The target is a DUF5615 domain-containing protein from Cyanophyceae.

Target sequence: MKIWVDAQPPPTLANWLSDTFSVEAYALRELSLRDAKDIEIFEAARSEGAIILTKDSDFIDLVCRLGIPPQILWLTCGNVTNRNLRQLLMLTLPEALEQLNQEMMMIEIGNINS

Starting antibody Fv, numbered sequentially along each chain: VH: QVQLVQSGAEVKKPGSSVKVSCKASGGTSNRYTISWVRQAPGQGLEWMGWIIVIHGFKNYAQKFQGRVIITADESSNTAYMELNSLKSEDTAVYYCAKSPGKTFNDRIRDLSILMEIWGQGTMVTVSS VL: DIVLTQTPLSLPVSLGDQASISCRSSQSLLSSNGKNSLHWYLQKPGQSPKLLIYKVSNRASGVPDRFSGSGSGTDFTLKISRVEAEDLGVYFCSQDYNYTEHTFGAGTKLELK

Structure prediction before any mutation:
């Protein structure tokens, strides 16, 4: 399972995901996509079968209009520390990845009250 | 126990517009999708589009792009489909349909467009 | 557009018969995850459609186990092991592959001989 981490999440998150879960995670700069437009990232992820992990609702709008692939992990937790983000993902990512394996277009990961 | 209740039948003239409402009740989640499907007399089913009620993200079938407007009011659990520039071939029963609206826990929310629960249908007749 | 072709268009049966309805897709509905986005609906006369089977073989809530679905890629089948009077109506297959296009088959009318 390939996960591409968008610029809004911390740049070290991709390495932590790869180390913590059985996933192949990359930051966009590792893919030479650091300065690419959202549509370019979206189309590249489609070609590579990657999941986009993002806080950016523009990727949600793209997948709603253009369809899967790629699938989207959408973070709606707001601005949190790297530690709190990692704790949230420890609680949520195993189940979220299972649901993406069931062909969900998008999984939203947020705080309890959002 | 989940119910979709649509607005009543309408008779319209060509060139006018219609707006059909679809109110969801009896559910426990506000994280669901409403799809719109129509059926002309004696014919099959034709998808028009869907909307994610809480977020307002939507997709329209290409055939209806530019004529259909799908909206939602999260606070009243009501979705709307407006079809403009009506023609006689738009005479049909218009259905709304709701996705399951499941959450796995308080932090993980999925999107589904599965048409699990259907409204009763709204007959729209376009005649001069 | 993904075209779904149902056969037969009309299926006369006696109560207690087996029934089999075919749905063929103009392109594969199989994703890289091994899932197929193919669903079945029943519309009884004067009623809204009702979900029967989703993602090929999963029965919706309250659907009896005499209904089963199978298939993959382009070829899908709905089977009814013993037809009951409440099963009569029009059966539609549908697809929602990649979430941007929904299409339906033309329907198969299950009716008494």
């Amino acid at each position: 399972m390939k996960i591409w981490v968008d610029a809004q999440p911390p740049p070290t998150l991709a390495n932590w995901l790869s180390d913590t879960f059985s996933v192949e995670a990359y930051a966009l700069r590792e893919l030479s996509l650091r300065d690419a437009k959202d549509i370019e990232i979206f189309e590249a992820a489609r070609s590579e079968g990657a999941i986009i992990l993002t806080k950016d609702s523009d990727f949600i709008d793209l997948v709603c209009r253009l369809g899967i692939p790629p699938q989207i992990l959408w973070l709606t937790c707001g601005n949190v520390t790297n530690r709190n983000l990692r704790q949230l993902l420890m609680l949520t990512l195993p189940e979220a990845l299972e649901q993406l394996n069931q062909e969900m277009m998008m999984i939203e990961i947020g705080n309890i009250n959002s | 126990q989940v119910q979709l209740v649509q607005s009543g039948a309408e008779v319209k003239k060509p060139g006018s517009s219609v707006k059909v409402s679809c109110k969801a009740s009896g559910g426990t989640s506000n994280r669901y999708t409403i799809s719109w499907v129509r059926q002309a007399p004696g014919q099959g089913l034709e998808w028009m589009g869907w909307i994610i009620v809480i977020h307002g993200f939507k997709n329209y079938a290409q055939k209806f792009q530019g004529r259909v407007i799908i909206t939602a009011d999260e606070s009243s659990n009501t979705a709307y489909m407006e079809l403009n520039s009506l023609k006689s071939e738009d005479t049909a029963v218009y259905y709304c349909a709701k996705s399951p609206g499941k959450t796995f826990n308080d932090r993980i929310r999925d999107l589904s467009i599965l048409m699990e629960i259907w409204g009763q249908g709204t007959m729209v007749t376009v005649s001069s | 557009d993904i075209v779904l072709t149902q056969t037969p268009l009309s299926l006369p049966v006696s109560l207690g018969d087996q029934a089999s309805i075919s749905c063929r897709s103009s392109q594969s509905l199989l994703s890289s995850n091994g899932k197929n986005s193919l669903h079945w609906y029943l519309q009884k006369p004067g009623q809204s459609p009702k979900l029967l089977i989703y993602k090929v073989s999963n029965r919706a809530s309250g659907v009896p186990d005499r209904f089963s679905g199978s298939g993959s890629g382009t070829d899908f089948t709905l089977k009814i092991s013993r037809v009951e009077a409440e099963d009569l109506g029009v059966y539609f297959c549908s697809q929602d592959y990649n979430y941007t296009e929904h299409t339906f088959g033309a329907g198969t009318k299950l009716e008494l001989k």

All structures and effects here are model predictions, with no experimental testing behind them.

In terms of predicted binding, heavy-chain Leu111→Ile is neither a gain nor a loss. In CDR-H3, leucine packs against target Met105 and Met106 and makes a backbone hydrogen bond to Met106. Isoleucine keeps only the Met106 packing, which seems to suffice. The starting design remains the running best.

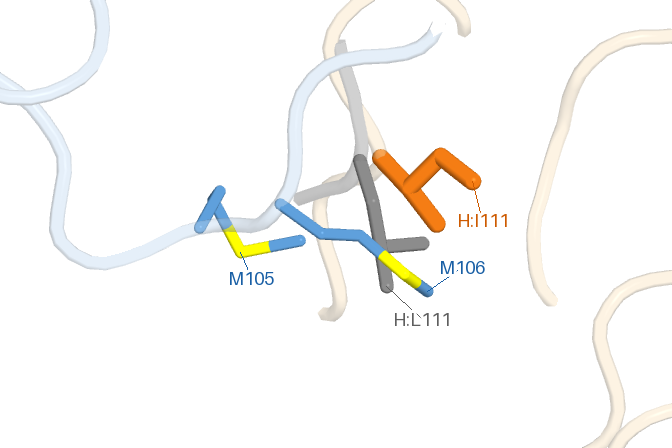
Heavy-chain Leu111→Ile beside Met105 and Met106, with the old side chain gray, the new one orange and target residues blue. Here and below, any dashes link polar atoms that lie close in one sampled model; only those that persist from model to model count as bonds in the text.

In the light-chain Thr100→Glu variant, the modelled interaction is greatly weakened. This CDR-L3 threonine rests against target Leu66, and a charged carboxylate may suit that greasy neighbor poorly. The variant has no reliable pose to check this against.

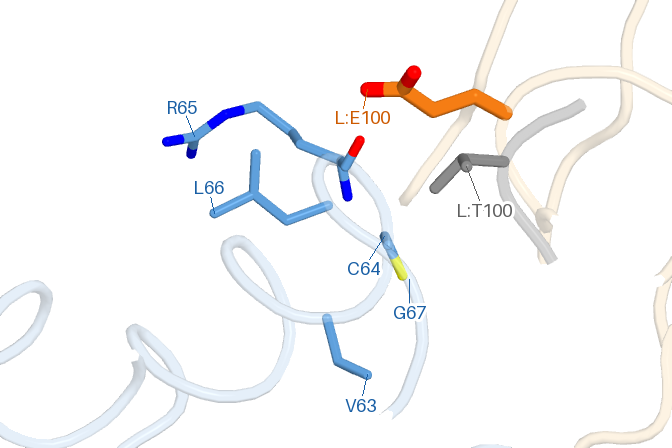
Light-chain Thr100→Glu near target residues Val63 through Gly67.

With heavy-chain Trp50→Met, the binder is predicted to bind far less tightly. The CDR-H2 tryptophan lies against target Cys64 and Met105, while methionine finds no lasting contact. Hydrogen bonds to target Glu103 and Glu108 also disappear, suggesting that the broad ring helps seat the wider interface.

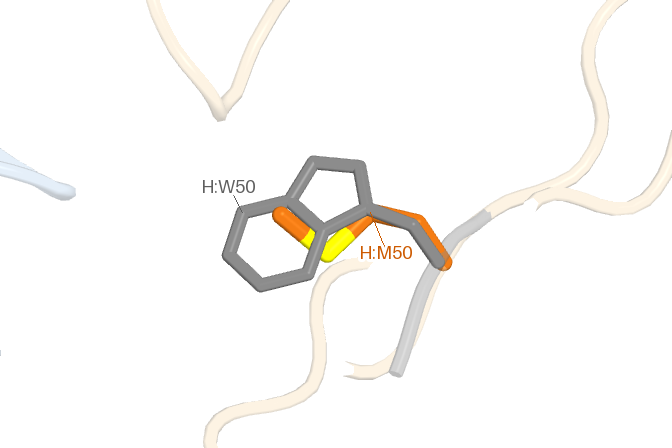
Heavy-chain Trp50→Met, with the old binder laid onto the new pose and no target residue close enough to draw.

With the running best as the baseline, heavy-chain Arg109→Gly leaves predicted affinity about level. This CDR-H3 arginine forms a salt bridge with target Glu108 and hydrogen bonds to Asn111 and Ser114. Glycine retains only the backbone bond to Glu108. New binder contacts with target Ile112 may compensate, but the arginine looks dispensable.

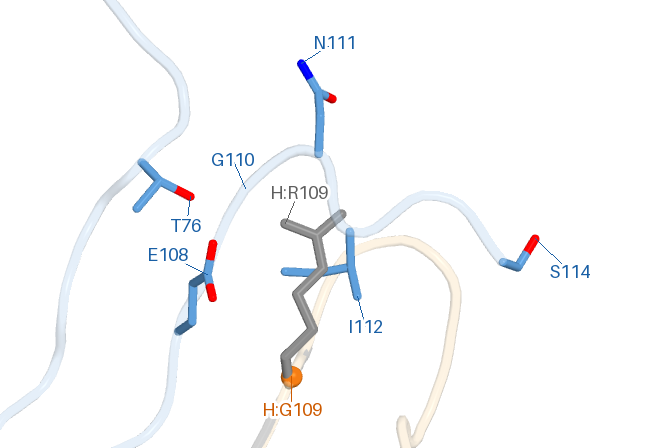
Heavy-chain Arg109→Gly near target Glu108, Asn111, Ile112 and Ser114.

If the binder takes on heavy-chain Asn59→Asp, its engagement is expected to be severely impaired. The CDR-H2 asparagine only grazes target Cys64 and Arg65, and the variant cannot be placed reliably. Aspartate adds a negative charge and removes a hydrogen-bond donor, either of which could matter.

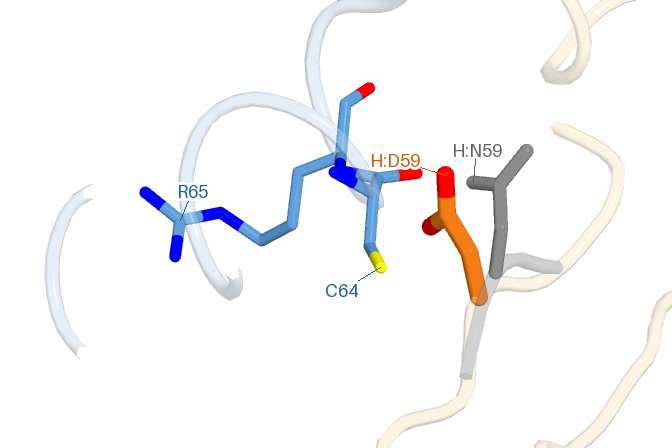
Heavy-chain Asn59→Asp near target Cys64 and Arg65, with the variant laid onto the earlier pose.

For predicted binding, heavy-chain Arg109→Trp is an improvement over the running best. Tryptophan gives up arginine's salt bridge and side-chain hydrogen bonds, keeps the backbone bond to target Glu108, and packs against Glu108 and Gly110. A flat ring probably covers this strand edge at less cost than pinning down a flexible, charged chain. The swap is carried forward.

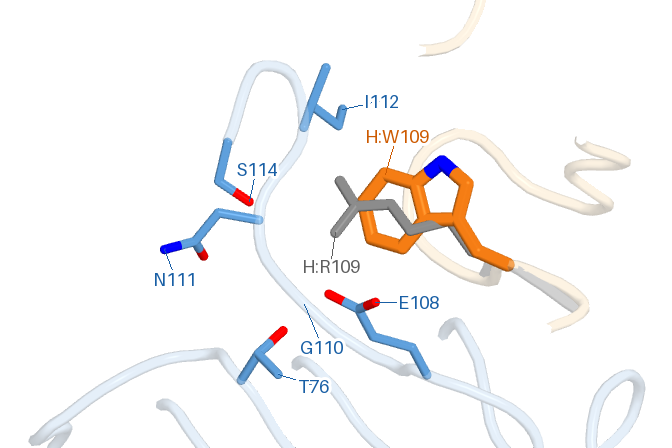
Heavy-chain Arg109→Trp near target Glu108, Gly110 and Ile112.

In the light-chain Tyr99→Phe variant, the computed interaction is preserved. In the running best, this CDR-L3 tyrosine touches target Val63, Ile68, Met105 and Met106 and hydrogen bonds to the Met106 backbone. Phenylalanine keeps just the Ile68 and Met105 packing, so the ring seems to matter more than the hydroxyl. Tyrosine stays.

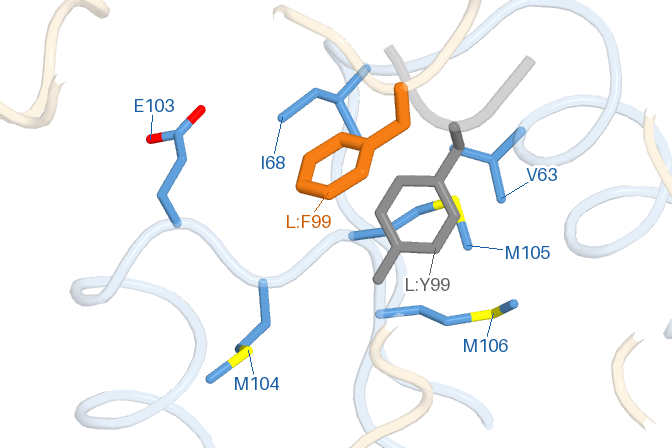
Light-chain Tyr99→Phe among target Val63, Ile68, Met105 and Met106.

With light-chain Ser32→Lys, the binder appears in the model to bind more tightly. The CDR-L1 serine merely brushes target Met104, and lysine does the same to Glu103. Attraction to that acid is plausible, and heavy-chain Asp106 gains a backbone bond to target Ile112, but the contacts offer no clear cause. Lys32 joins Trp109 in the running best.

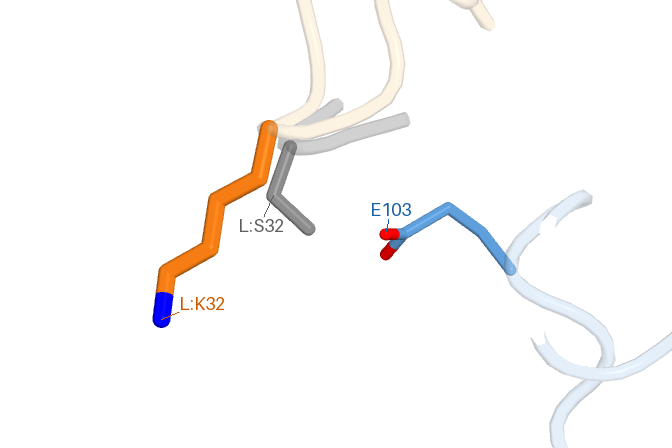
Light-chain Ser32→Lys near target Glu103, with the old binder laid onto the new pose.

Against that baseline, heavy-chain Arg107→His holds predicted affinity steady. Both residues pack against target Leu88 and Thr92 from CDR-H3 and share a backbone bond with Gly110. Histidine trades a hydrogen bond to Asn111 for another to Gly110, so a full positive charge seems unnecessary. The swap is not kept.

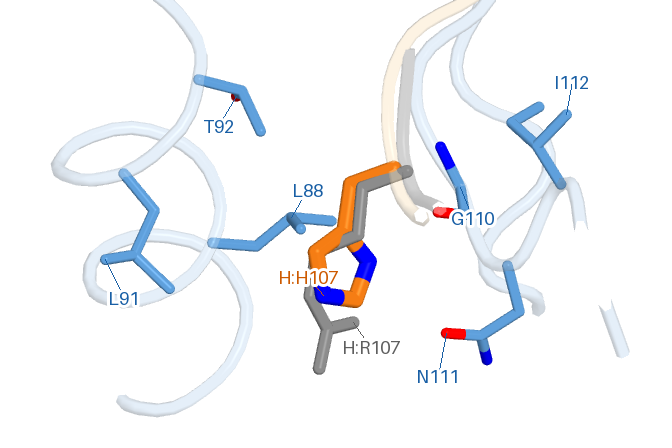
Heavy-chain Arg107→His near target Leu88, Thr92, Gly110 and Asn111.

If the binder takes on heavy-chain Asn59→His, its modelled engagement will likely be preserved. By this round, asparagine hydrogen bonds to the backbone of target Cys64, and histidine does likewise. Set beside the aspartate result, this suggests a preference for an uncharged donor. Asparagine stays.

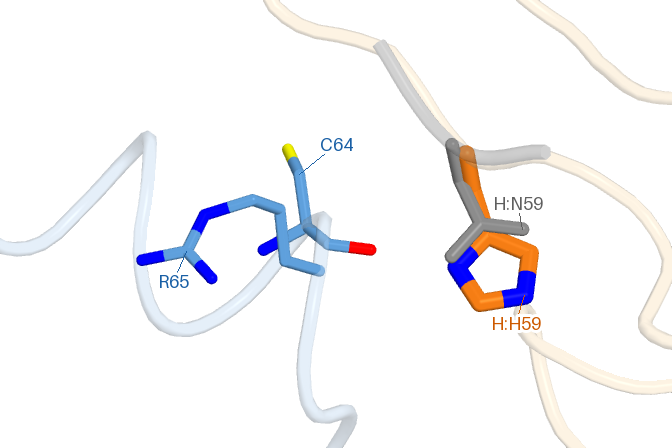
Heavy-chain Asn59→His beside target Cys64 and Arg65.

In terms of predicted binding, heavy-chain Arg31→Ser is a large step backward. The CDR-H1 arginine forms a salt bridge with target Glu108 and packs against Ile112, while serine holds on to neither. With Arg109 already replaced, this swap removes the remaining salt bridge to Glu108, which may explain the size of the loss.

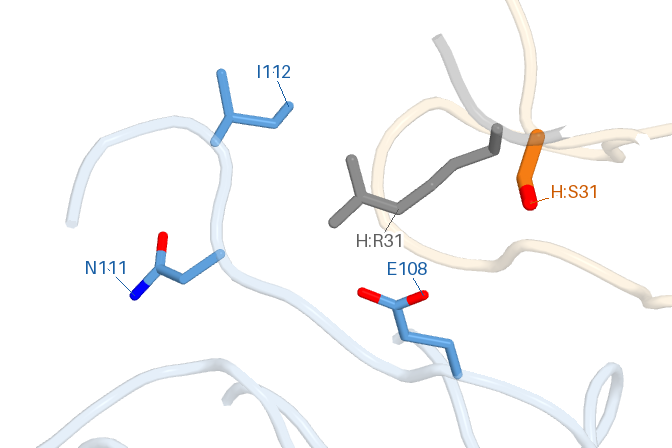
Heavy-chain Arg31→Ser near target Glu108, Asn111 and Ile112.

In the heavy-chain Asn30→Ser variant, the predicted interaction is weakened. This CDR-H1 asparagine only skims target Asn113, and serine makes no stable contact. That seems too little to explain the drop. The effect may be indirect, since heavy-chain Trp50 and Trp109 lose their packing with target Met105 and Met106, respectively.

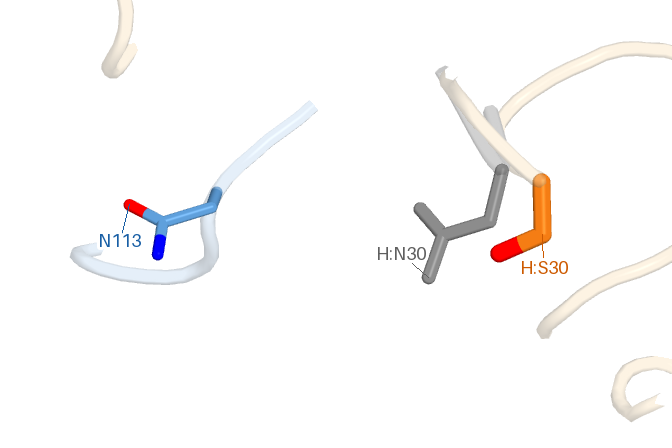
Heavy-chain Asn30→Ser near target Asn113.

With heavy-chain Ser29→Pro, the binder is expected to bind less tightly. Neither residue touches the target consistently. Proline restricts the backbone and may reshape CDR-H1, which would fit the neighboring Arg31 losing its packing against target Ile112.

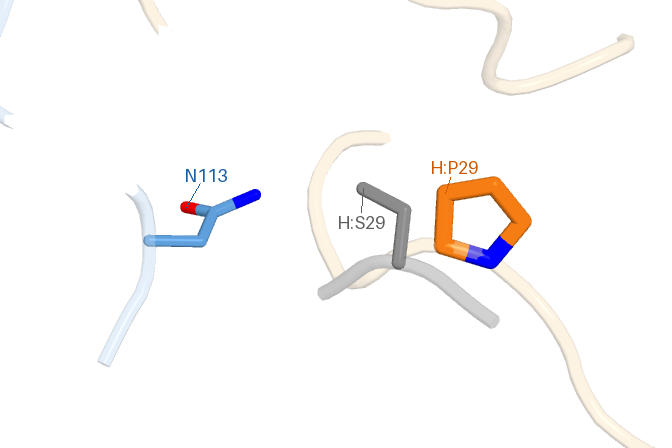
Heavy-chain Ser29→Pro near target Asn113.

Relative to the running best, heavy-chain His55→Phe lowers computed affinity. The CDR-H2 histidine packs against target Trp74 and hydrogen bonds to Glu108. Phenylalanine touches both but cannot form that bond, so the carboxylate probably prefers a polar ring beside it.

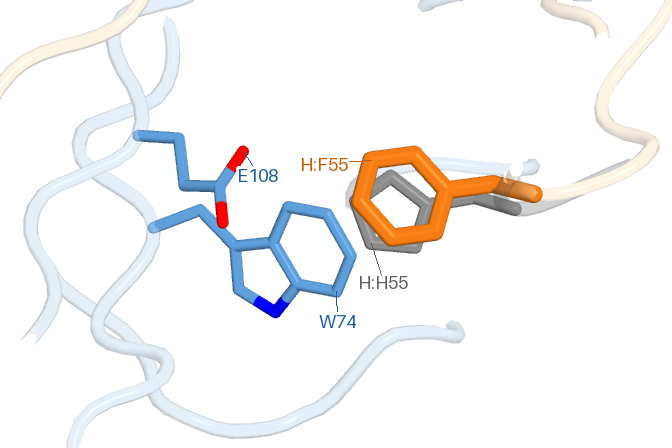
Heavy-chain His55→Phe beside target Trp74 and Glu108.

If the binder takes on light-chain Asn33→Arg, its engagement is predicted to stay about the same. The CDR-L1 asparagine hydrogen bonds to target Glu103 and the Asn101 backbone. Arginine packs against both and reaches Gln71 for a new hydrogen bond, apparently an even trade. Asparagine is retained.

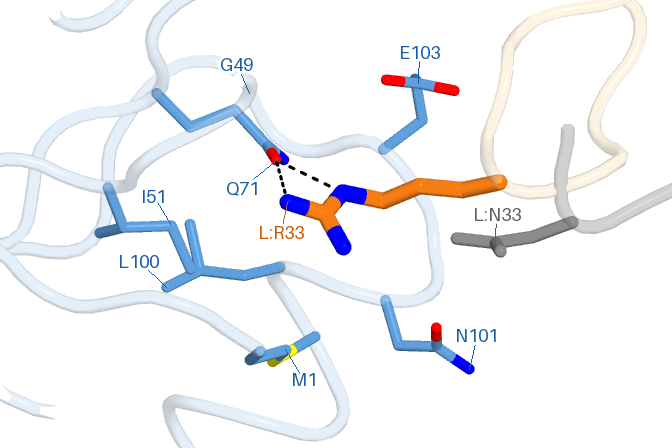
Light-chain Asn33→Arg near target Gln71, Asn101 and Glu103.

In modelled binding, heavy-chain Asp110→Ala improves on the running best. This CDR-H3 aspartate packs against target Gln99 and Ile107 with no salt bridge, while alanine sits against Gln99 and Met104. Removing an unpaired charge from a partly hydrophobic spot is the likely benefit. Ala110 is carried forward.

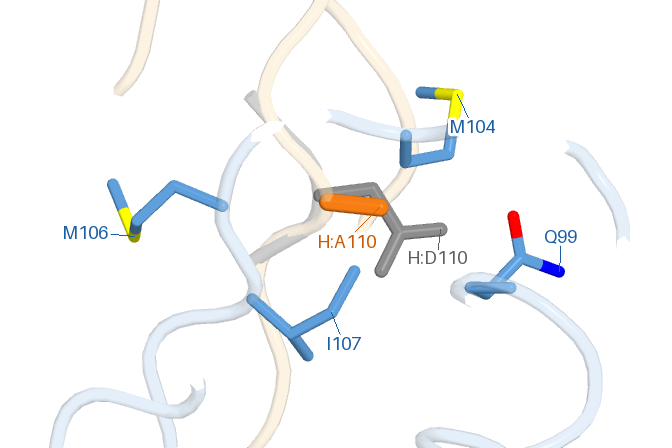
Heavy-chain Asp110→Ala near target Gln99, Met104 and Ile107.

In the heavy-chain Ala110→Glu variant, the interaction is predicted to weaken. Glutamate keeps alanine's contacts and adds target Ile107, but brings its negative charge close to target Glu95. Both acids trail alanine here, which points to charge as the problem. Alanine stays.

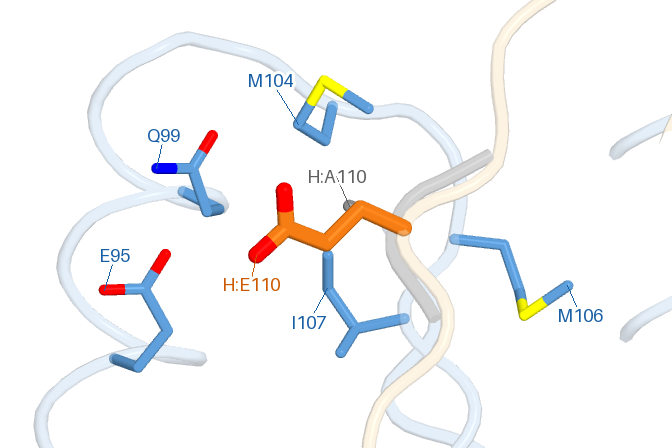
Heavy-chain Ala110→Glu near target Glu95, Gln99, Met104 and Ile107.

The best design overall combines heavy-chain Arg109→Trp and Asp110→Ala with light-chain Ser32→Lys. It is predicted to bind far better than the start, with a confidently modelled interface.

Final sequence: VH: QVQLVQSGAEVKKPGSSVKVSCKASGGTSNRYTISWVRQAPGQGLEWMGWIIVIHGFKNYAQKFQGRVIITADESSNTAYMELNSLKSEDTAVYYCAKSPGKTFNDRIWALSILMEIWGQGTMVTVSS VL: DIVLTQTPLSLPVSLGDQASISCRSSQSLLSKNGKNSLHWYLQKPGQSPKLLIYKVSNRASGVPDRFSGSGSGTDFTLKISRVEAEDLGVYFCSQDYNYTEHTFGAGTKLELK

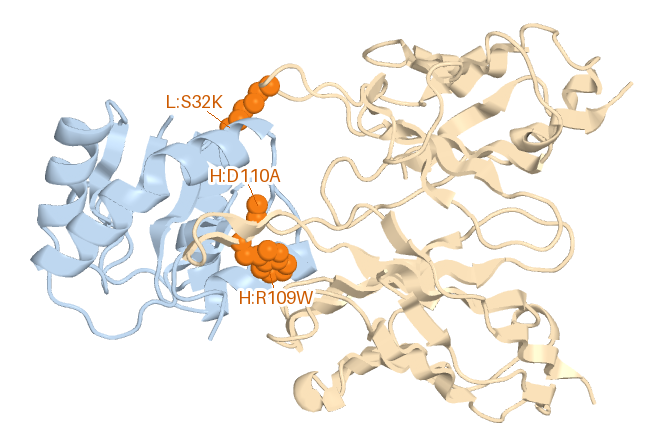
The final complex, with the target pale blue, the binder pale orange and the changed side chains as orange spheres.

The predictions favor a binder whose CDR-H3 runs along target Met106 to Ile112, making backbone hydrogen bonds, with a broad aromatic at heavy-chain 109 and a small neutral residue at 110. Target Glu108 is best served by the charge of heavy-chain Arg31 and the polar ring of His55. Around target Cys64, Ile68 and Met105, the models favor heavy-chain Trp50, a hydrogen-bond donor at heavy-chain 59 and an aromatic at light-chain 99. Near target Glu103, they prefer lysine to serine at light-chain 32. Heavy-chain 107 and 111 and light-chain 33 each tolerate the alternative tried.

The predictions argue against acids at heavy-chain 59 and 110 or light-chain 100, and against shrinking heavy-chain Trp50 or Arg31. They also favor leaving heavy-chain Ser29 and Asn30 alone, even though those residues make little or no contact with the target.